# Replacements in an antibody Fv against an Opisthorchiidae dynein light chain

The target was dynein light chain from Opisthorchiidae: MSEQNATVKVCDMNEQKKSKVVQLAQEAVSRFNSSKEIAGYLKTKLEEAYEGNWHCIVGRDFGSKISQEEGNFIFFYIGDRAFQMYKFG

The starting Fv, numbered sequentially along each chain, was: VH: QVQLQQPGTELVKPGASVKLSCKASGYTSKYDAAHWVKQRPGQGLEWIGHIVPYNGKTNYNEKFKRMATLTVDKSSSTAYMQLSSLTSEDSAVYYCAREVILKKKDKYYWGQGTSVTVSS VL: EIQMTQTTSSLSASLGDRVTISCRASQDVLKYVNWYQQKPDGTVKLLIYYASNLQSGVPSRFSGSGSGTDYSLTISNLEQEDIATYFCQQHLISPLTFGGGTKLEIK

Co-folded model of the target and the binder:
């Protein structure tokens, strides 16, 4: 079980989806050290579990400006690593 | 296809340690995970933990964290689980399973299990 | 931790019967459910992955269904070799957890 807590900064998902997305990120971190591998795992899992095209950005410091389908955006930290996932397209 | 080889039996004394092996052959990828599962006689299956062979990263069930240690030897394609300070409650069959992550087709391949008997 | 519950621990049926084994998760597992067959000799084999996909080499009389928290394995036209214990398992998040198993016997 992952021991790292997530600090959610921005989210328009319902609470059930928010919880599952954070749990998937914790699982990805338990398996990989590379931000690219973590993002790839998350994109695969989100697209399997939820319909549509998902975009996953993982890193330590970045700015972003995006548009998302309503109810399908989250930005949070696990430790010093930022996670931005959203559905669009 | 992944094939997993485990020794059939291990007999150990209370308080001792044992190191179980799981040798993989066939197709593998860097995203695979090697899992270990315990089954006591007549009981269900308990997940002990996993190790990612490519990077050595481990994740443990808290129930087993103080007694189980997972390692890999990449050169021999072998995953290991060391169990320490054994008691009779640790007598069980221990399976390894390889999670193979393919696009939209995560699959699990199981070894035949190692029967560990802890006896005085 | 996600609990997986199989309320039926043993089940007796006749050759040719259709049986359904149920599995309930304590929270939504997003169809990340596998079904395993464990033969009396201890051999464990994957039957169904991602709730409903049939594993290669598994007879088509096995099928899986479900979503959310409720999942099932159906075996139609039971055969003698189907004597085994059947486990569900979630693999959405660690720790991976298994149902208690359902032992199938043929009358």
């Amino acid at each position: 079980m992952s021991e790292q807590n997530a600090t959610v900064k921005v989210c328009d998902m319902n609470e059930q989806k928010k919880s599952k997305v954070v749990q998937l990120a914790q699982e990805a971190v338990s398996r990989f050290n590379s931000s690219k591998e973590i993002a790839g795992y998350l994109k695969t899992k989100l697209e399997e579990a939820y319909e549509g095209n998902w975009h996953c950005i993982v890193g330590r410091d970045f700015g972003s400006k995006i548009s998302q389908e309503e109810g399908n955006f989250i930005f949070f930290y696990i430790g010093d690593r930022a996670f931005q996932m959203y559905k669009f397209g | 296809q992944v094939q997993l080889q485990q020794p059939g039996t291990e007999l150990v004394k209370p308080g001792a340690s044992v190191k179980l092996s799981c040798k993989a052959s066939g197709y593998t990828s860097k995203y695979d995970a090697a899992h270990w599962v315990k089954q006591r006689p007549g009981q269900g299956l308990e997940w002990i933990g996993h190790i990612v062979p490519y990077n050595g990263k481990t994740n443990y069930n808290e129930k087993f964290k103080r007694m189980a240690t997972l390692t890999v030897d990449k050169s021999s394609s072998t995953a290991y689980m060391q169990l320490s300070s054994l008691t009779s409650e640790d007598s069980a069959v221990y399976y390894c399973a390889r999670e193979v992550i393919l696009k939209k087709k995560d699959k699990y391949y199981w070894g035949q299990g190692t029967s560990v008997t802890v006896s005085s | 931790e996600i609990q997986m519950t199989q309320t039926t621990s043993s089940l007796s049926a006749s050759l040719g019967d259709r049986v359904t084994i149920s599995c309930r998760a304590s929270q939504d597992v997003l169809k990340y459910v596998n079904w395993y067959q464990q033969k009396p000799d201890g051999t464990v084999k994957l039957l169904i992955y991602y709730a409903s996909n049939l594993q290669s080499g598994v007879p088509s009389r096995f099928s899986g269904s479900g979503s959310g928290t409720d999942y099932s394995l159906t075996i139609s036209n039971l055969e003698q070799e189907d004597i085994a214990t059947y486990f569900c398992q979630q693999h959405l998040i660690s720790p991976l957890t298994f149902g208690g198993g359902t032992k199938l016997e043929i009358k």

All structures and effects on binding described here were inferred by computation, not measured.

## Step 1: heavy p.Glu99Ala

Heavy Glu99, in CDR-H3, formed a salt bridge with target Arg31. When it was replaced by alanine, computed binding fell sharply, and the replacement was discarded. The variant could not be placed reliably on the target, but losing the charge partner of Arg31 was a likely cause.

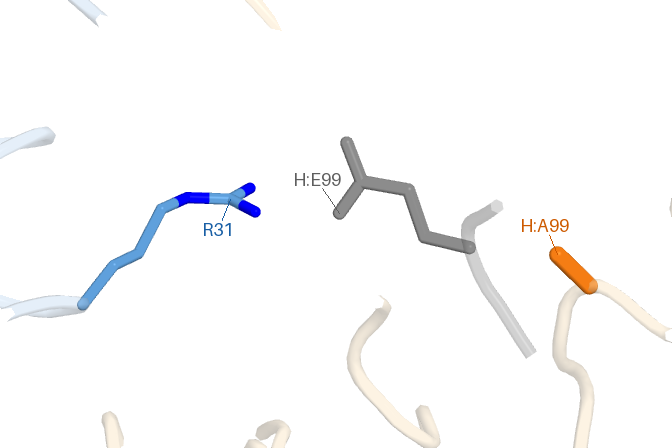
Heavy p.Glu99Ala overlaid on the earlier pose beside target Arg31, with the old side chain gray, the new one orange and the target blue. These views use one predicted model apiece and draw its polar contacts as dashes; some don't hold up in repeat predictions, and the text doesn't count them.

## Step 2: heavy p.Tyr31Asp

Heavy Tyr31, in CDR-H1, lay against target Phe32 and Glu37. Aspartate here was predicted to be very harmful and was not kept. The packing disappeared, and the new carboxylate sat near that of Glu37, probably adding repulsion to the cost of removing the ring.

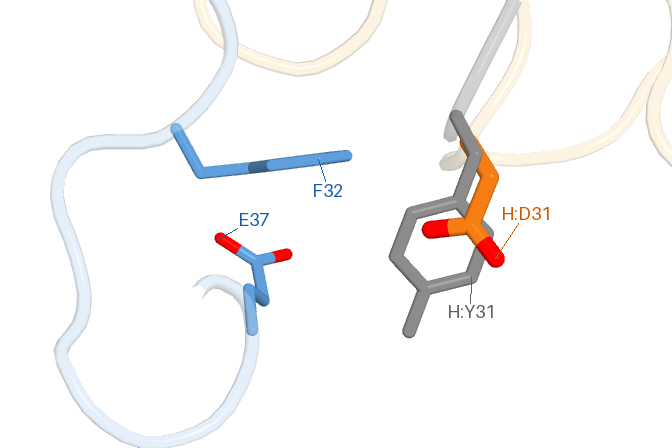
Heavy p.Tyr31Asp with target Phe32 and Glu37.

## Step 3: heavy p.His50Lys

Heavy His50, in CDR-H2, only grazed target Glu27, Ser30 and Arg31. Its replacement by lysine was predicted to destabilize the complex greatly, so the starting sequence remained the best design so far. No dependable pose emerged. A positive charge near Arg31 may have been unfavorable, although such faint contacts did not explain so large a loss.

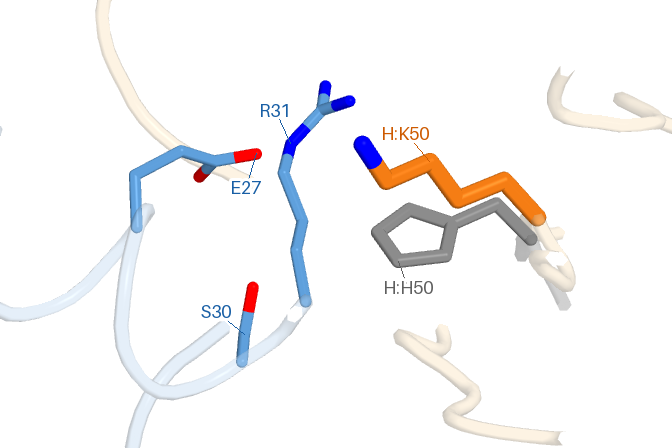
Heavy p.His50Lys overlaid on the earlier pose, with target Glu27, Ser30 and Arg31.

## Step 4: heavy p.Pro53Ile

Heavy Pro53, in CDR-H2, made no lasting contact with the target. With isoleucine in its place, computed binding went up, and the variant became the best design so far.

Isoleucine did not engage the target either. However, neighboring heavy Tyr54 now rested against target Phe32, and both heavy Tyr54 and heavy Tyr31 gained hydrogen bonds to target Glu37. Because proline restricts the backbone, its removal may have let the loop present these side chains better.

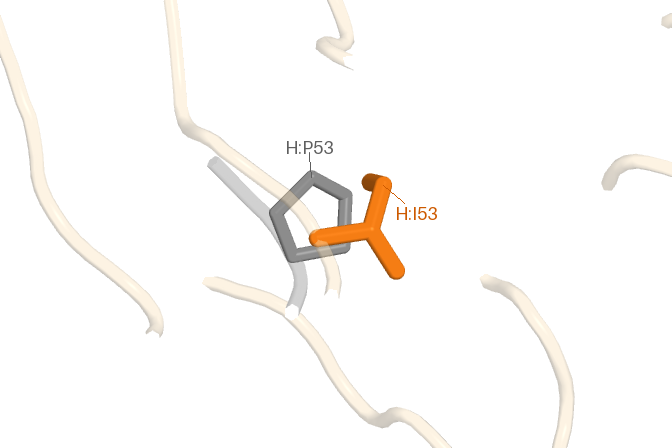
Heavy p.Pro53Ile, with no target residue near enough to be drawn.

## Step 5: heavy p.His50Glu, heavy p.Thr58Tyr and light p.Ile93Leu

Three replacements came together. In CDR-H2, heavy His50, now packed against target Arg31, became glutamate, and heavy Thr58, which brushed target Ser30, became tyrosine. In CDR-L3, light Ile93, which lay on target Gln23, became leucine. The combination was predicted to be strongly harmful and was dropped. It gave no trustworthy pose, and the damage could not be assigned to any one replacement.

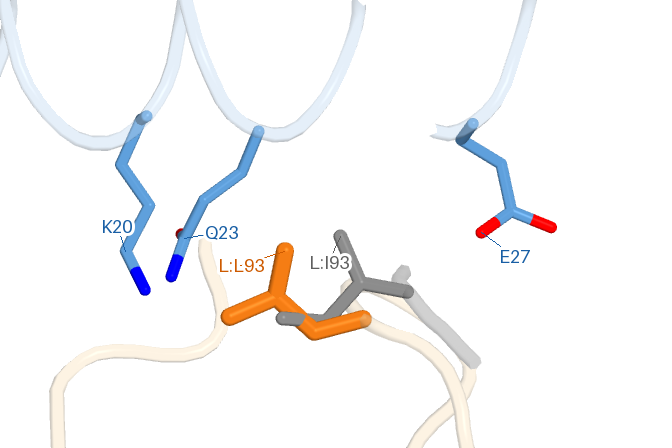
Light p.Ile93Leu overlaid on the earlier pose, with target Lys20, Gln23 and Glu27.

## Step 6: light p.Tyr32Phe

Light Tyr32, in CDR-L1, rested on target Lys45 and Glu48 and hydrogen-bonded to the latter. Phenylalanine was predicted to be harmless but offered no clear gain, so the best design so far was unchanged. The ring lost the hydrogen bond, kept its packing and also touched target Ala49, suggesting that packing mattered more than the hydroxyl.

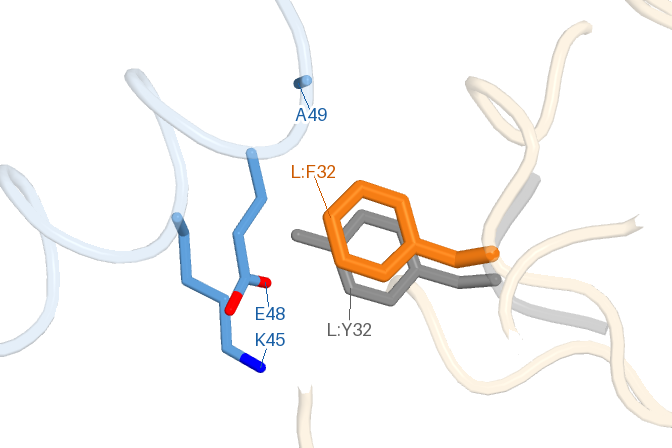
Light p.Tyr32Phe with target Lys45, Glu48 and Ala49.

## Step 7: heavy p.Asn55Gln

Heavy Asn55, in CDR-H2, hydrogen-bonded to the backbone of target Arg31. Glutamine lowered computed binding and was not retained. The longer amide left that backbone, touching target Phe32 and bonding to target Glu37 instead, while heavy Tyr31 and Tyr54 lost the contacts gained in step 4. The extra methylene probably put glutamine in competition with the tyrosines.

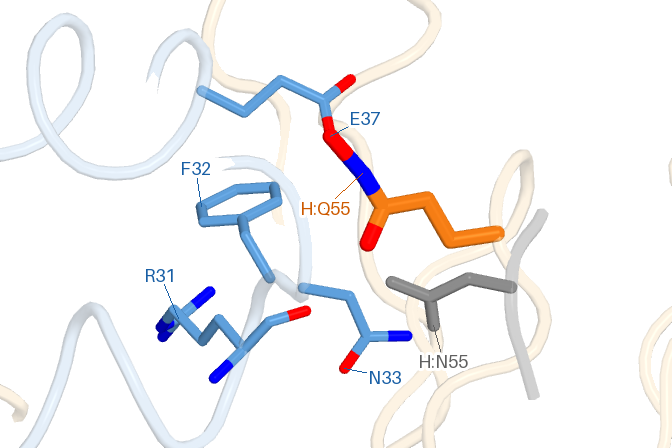
Heavy p.Asn55Gln with target Arg31, Phe32, Asn33 and Glu37.

## Step 8: heavy p.His50Val

Heavy His50, lying against target Arg31, was next replaced by valine. A large destabilization was predicted, and histidine stayed. Valine made no persistent target contact. Since neutral valine and charged lysine both fared badly, the position seemed to depend on histidine's particular shape or polarity.

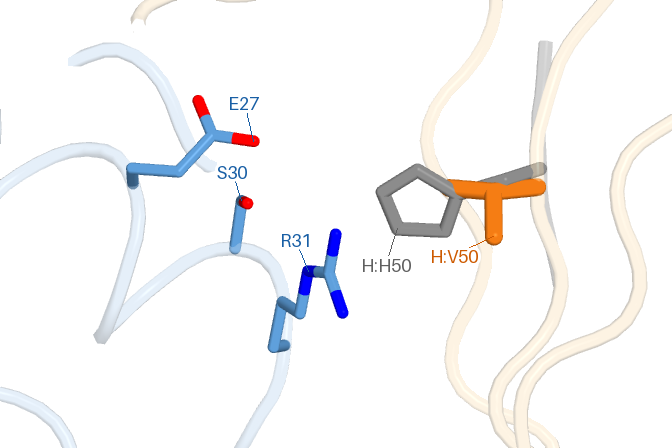
Heavy p.His50Val with target Glu27, Ser30 and Arg31.

## Step 9: light p.Leu30Ile

Light Leu30, in CDR-L1, nestled against target Lys20, Ala49 and Tyr50. Computed binding went down with isoleucine, and the variant was set aside. Only the Lys20 contact survived. Elsewhere, light Gln27 gained a hydrogen bond to target Gln23, and heavy Tyr31 lost its bond to target Glu37. Branching nearer the backbone apparently fitted this helical patch less well.

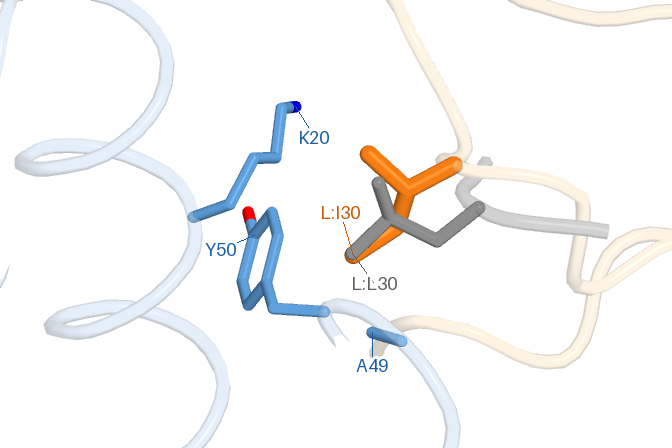
Light p.Leu30Ile with target Lys20, Ala49 and Tyr50.

## Step 10: light p.Tyr32Asp

Light Tyr32, whose ring covered target Lys45 and Glu48, became aspartate. This was predicted to be severely harmful and was rejected. Aspartate formed a salt bridge with Lys45, but heavy Asp106 lost its own bridge to that residue. Heavy Lys107 gained one with target Glu48, while heavy Tyr31 lost its hydrogen bond to target Glu37. The rearranged charge pairs seemingly could not compensate for the missing packing.

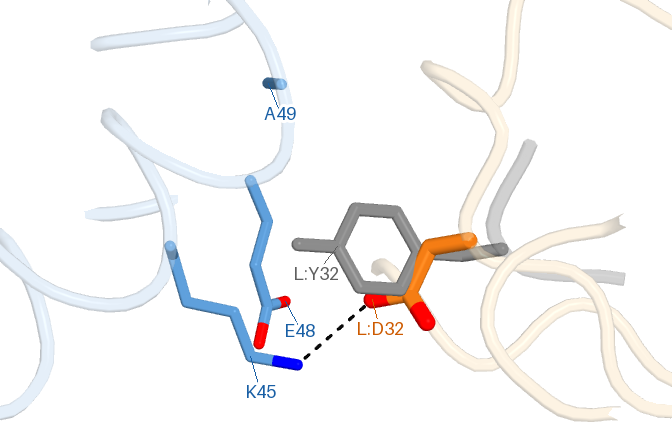
Light p.Tyr32Asp with target Lys45, Glu48 and Ala49.

## Step 11: light p.Leu30Lys

Lysine replaced light Leu30, which contacted target Lys20, Ala49 and Tyr50. Computed binding dropped steeply, and the replacement was not carried forward. The lysine merely skimmed target Ser19, and the binder shifted. Heavy Tyr31 reached target Gly40 and Tyr41, and heavy Val52 reached target Phe32, but the contacts gained in step 4 vanished. A positive charge probably suited neither the nonpolar patch nor nearby Lys20.

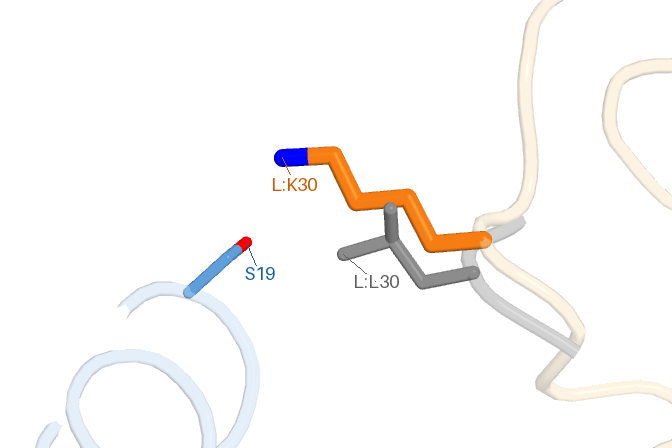
Light p.Leu30Lys near target Ser19, with the old binder overlaid on the new pose.

## Step 12: light p.Ile93His

Light Ile93 leaned on target Gln23. Histidine there was predicted to destabilize the complex markedly, so isoleucine remained. The polar ring may have fitted worse than an aliphatic side chain, but without a reliable pose the cause stayed uncertain.

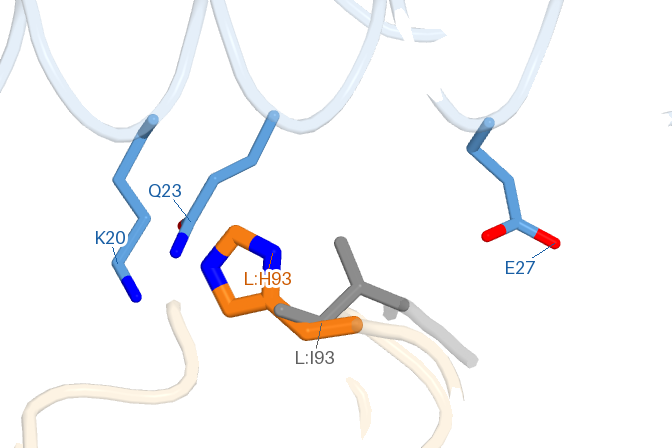
Light p.Ile93His overlaid on the earlier pose, with target Lys20, Gln23 and Glu27.

## Step 13: heavy p.Tyr31Lys

Heavy Tyr31 packed against target Phe32 and Glu37 and hydrogen-bonded to Glu37. Lysine left computed binding about level and was not adopted. It preserved both packing contacts without the hydrogen bond, so its long methylene chain plausibly stood in for the ring.

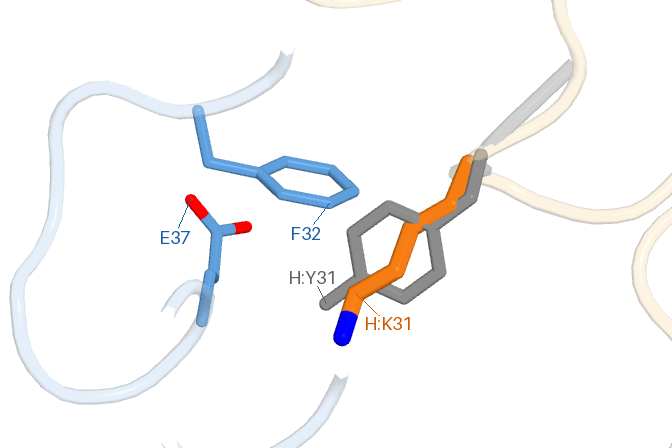
Heavy p.Tyr31Lys with target Phe32 and Glu37.

## Step 14: heavy p.Tyr31Ala

The same heavy Tyr31, set against target Phe32 and Glu37, was replaced by alanine. The change was predicted to be harmful and was discarded. Alanine held no steady contact, supporting the inference that this position needed reach. Its loss was milder than that from aspartate, perhaps because it added no repulsion.

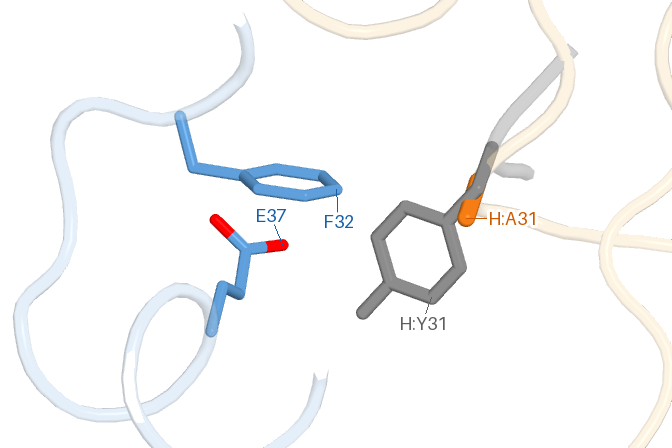
Heavy p.Tyr31Ala with target Phe32 and Glu37.

## Step 15: heavy p.Asp106Thr, light p.Leu30Ile and light p.Tyr32Phe

Heavy Asp106, a CDR-H3 residue salt-bridged to target Lys45, became threonine. Light Leu30, against target Lys20, Ala49 and Tyr50, became isoleucine, and light Tyr32, against target Lys45 and Glu48, became phenylalanine. Together they were predicted to stabilize the complex, and all three entered the best design so far.

Threonine hydrogen-bonded to target Lys45 and Glu48, and its backbone also bonded to Glu48. The two light-chain residues packed as they had in steps 6 and 9. Heavy Tyr31 moved from target Glu37 to Gly40 and Tyr41, and heavy Val52 gained contact with target Phe32 as heavy Tyr54 lost it.

In the starting design, heavy Asp106 had sat near the like charge of target Glu48, so a neutral side chain may have relieved repulsion. Threonine was never tried alone, however, and the gain could be credited only to the combination.

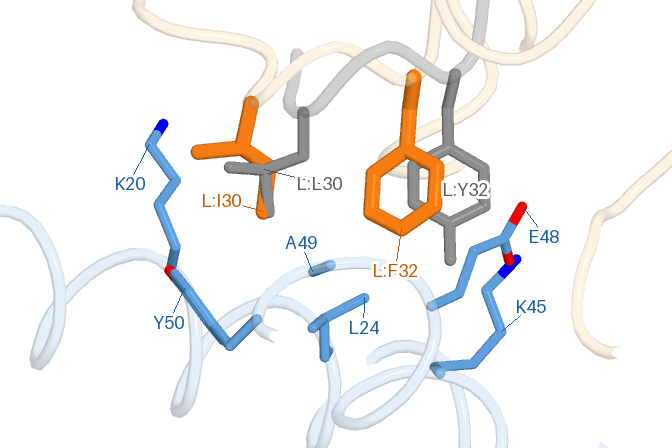
Light p.Tyr32Phe and p.Leu30Ile with target Lys20, Leu24, Lys45, Glu48, Ala49 and Tyr50.

## Step 16: heavy p.Tyr31Phe, light p.Phe32Met and light p.Leu92Phe

Heavy Tyr31, touching target Phe32, Gly40 and Tyr41, became phenylalanine. Light Phe32, on target Lys45, Glu48 and Ala49, became methionine. Light Leu92 of CDR-L3, on target Lys20 and Leu24, became phenylalanine. Computed binding hardly moved, and the set was not kept. Each position retained its partners, while light Phe92 added target Gln23 and light Ile30 added target Ala49. These sites appeared to accept other bulky nonpolar residues, although opposing effects could have canceled.

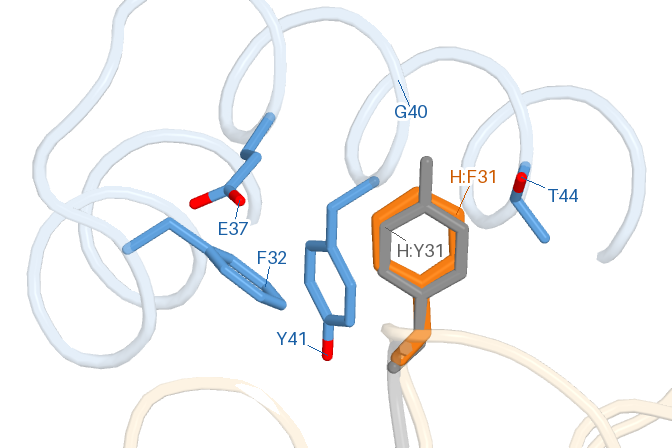
Heavy p.Tyr31Phe with target Phe32, Glu37, Gly40, Tyr41 and Thr44.

## The final design

The best design overall came from step 15 and carried heavy p.Pro53Ile and p.Asp106Thr with light p.Leu30Ile and p.Tyr32Phe. It was predicted to bind better than the starting Fv, and its interface was modeled with confidence.

Its sequence was: VH: QVQLQQPGTELVKPGASVKLSCKASGYTSKYDAAHWVKQRPGQGLEWIGHIVIYNGKTNYNEKFKRMATLTVDKSSSTAYMQLSSLTSEDSAVYYCAREVILKKKTKYYWGQGTSVTVSS VL: EIQMTQTTSSLSASLGDRVTISCRASQDVIKFVNWYQQKPDGTVKLLIYYASNLQSGVPSRFSGSGSGTDYSLTISNLEQEDIATYFCQQHLISPLTFGGGTKLEIK

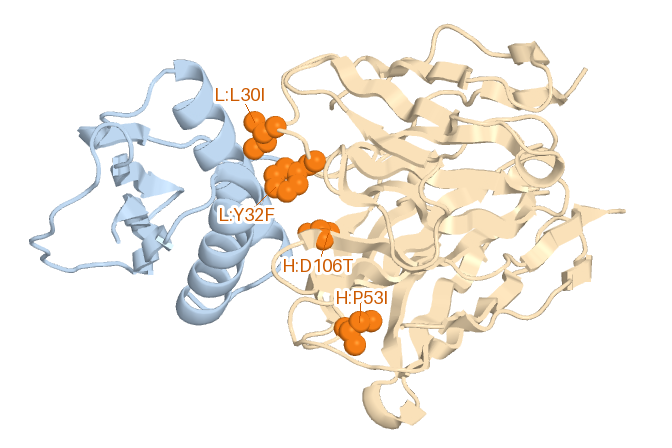
The whole final complex, with the target pale blue, the binder pale orange and side chains differing from the start as orange spheres.

## What the predictions favored

Around target Arg31, the predictions favored an acidic partner at heavy 99, histidine at heavy 50 and the short amide of asparagine at heavy 55. Beside target Phe32, they favored a long or aromatic side chain at heavy 31. Isoleucine was preferred to proline at heavy 53, apparently through its effect on nearby residues.

Along the target's helices, they favored bulky packing at light 32 against Lys45 and Glu48, with nonpolar residues at light 30, 92 and 93 facing Lys20, Gln23 and Leu24. Threonine at heavy 106 and isoleucine at light 30 were supported only in combination. Heavy Lys57 and light Ser94 hydrogen-bonded to target Asn33 and Glu27, respectively, in both the starting and final designs, but were never varied.

The predictions disfavored aspartate at heavy 31 or light 32, alanine at heavy 31 or 99, lysine or valine at heavy 50, glutamine at heavy 55, lysine at light 30 and histidine at light 93. At heavy 31 and light 32, preserving packing appeared to matter more than keeping a hydrogen bond.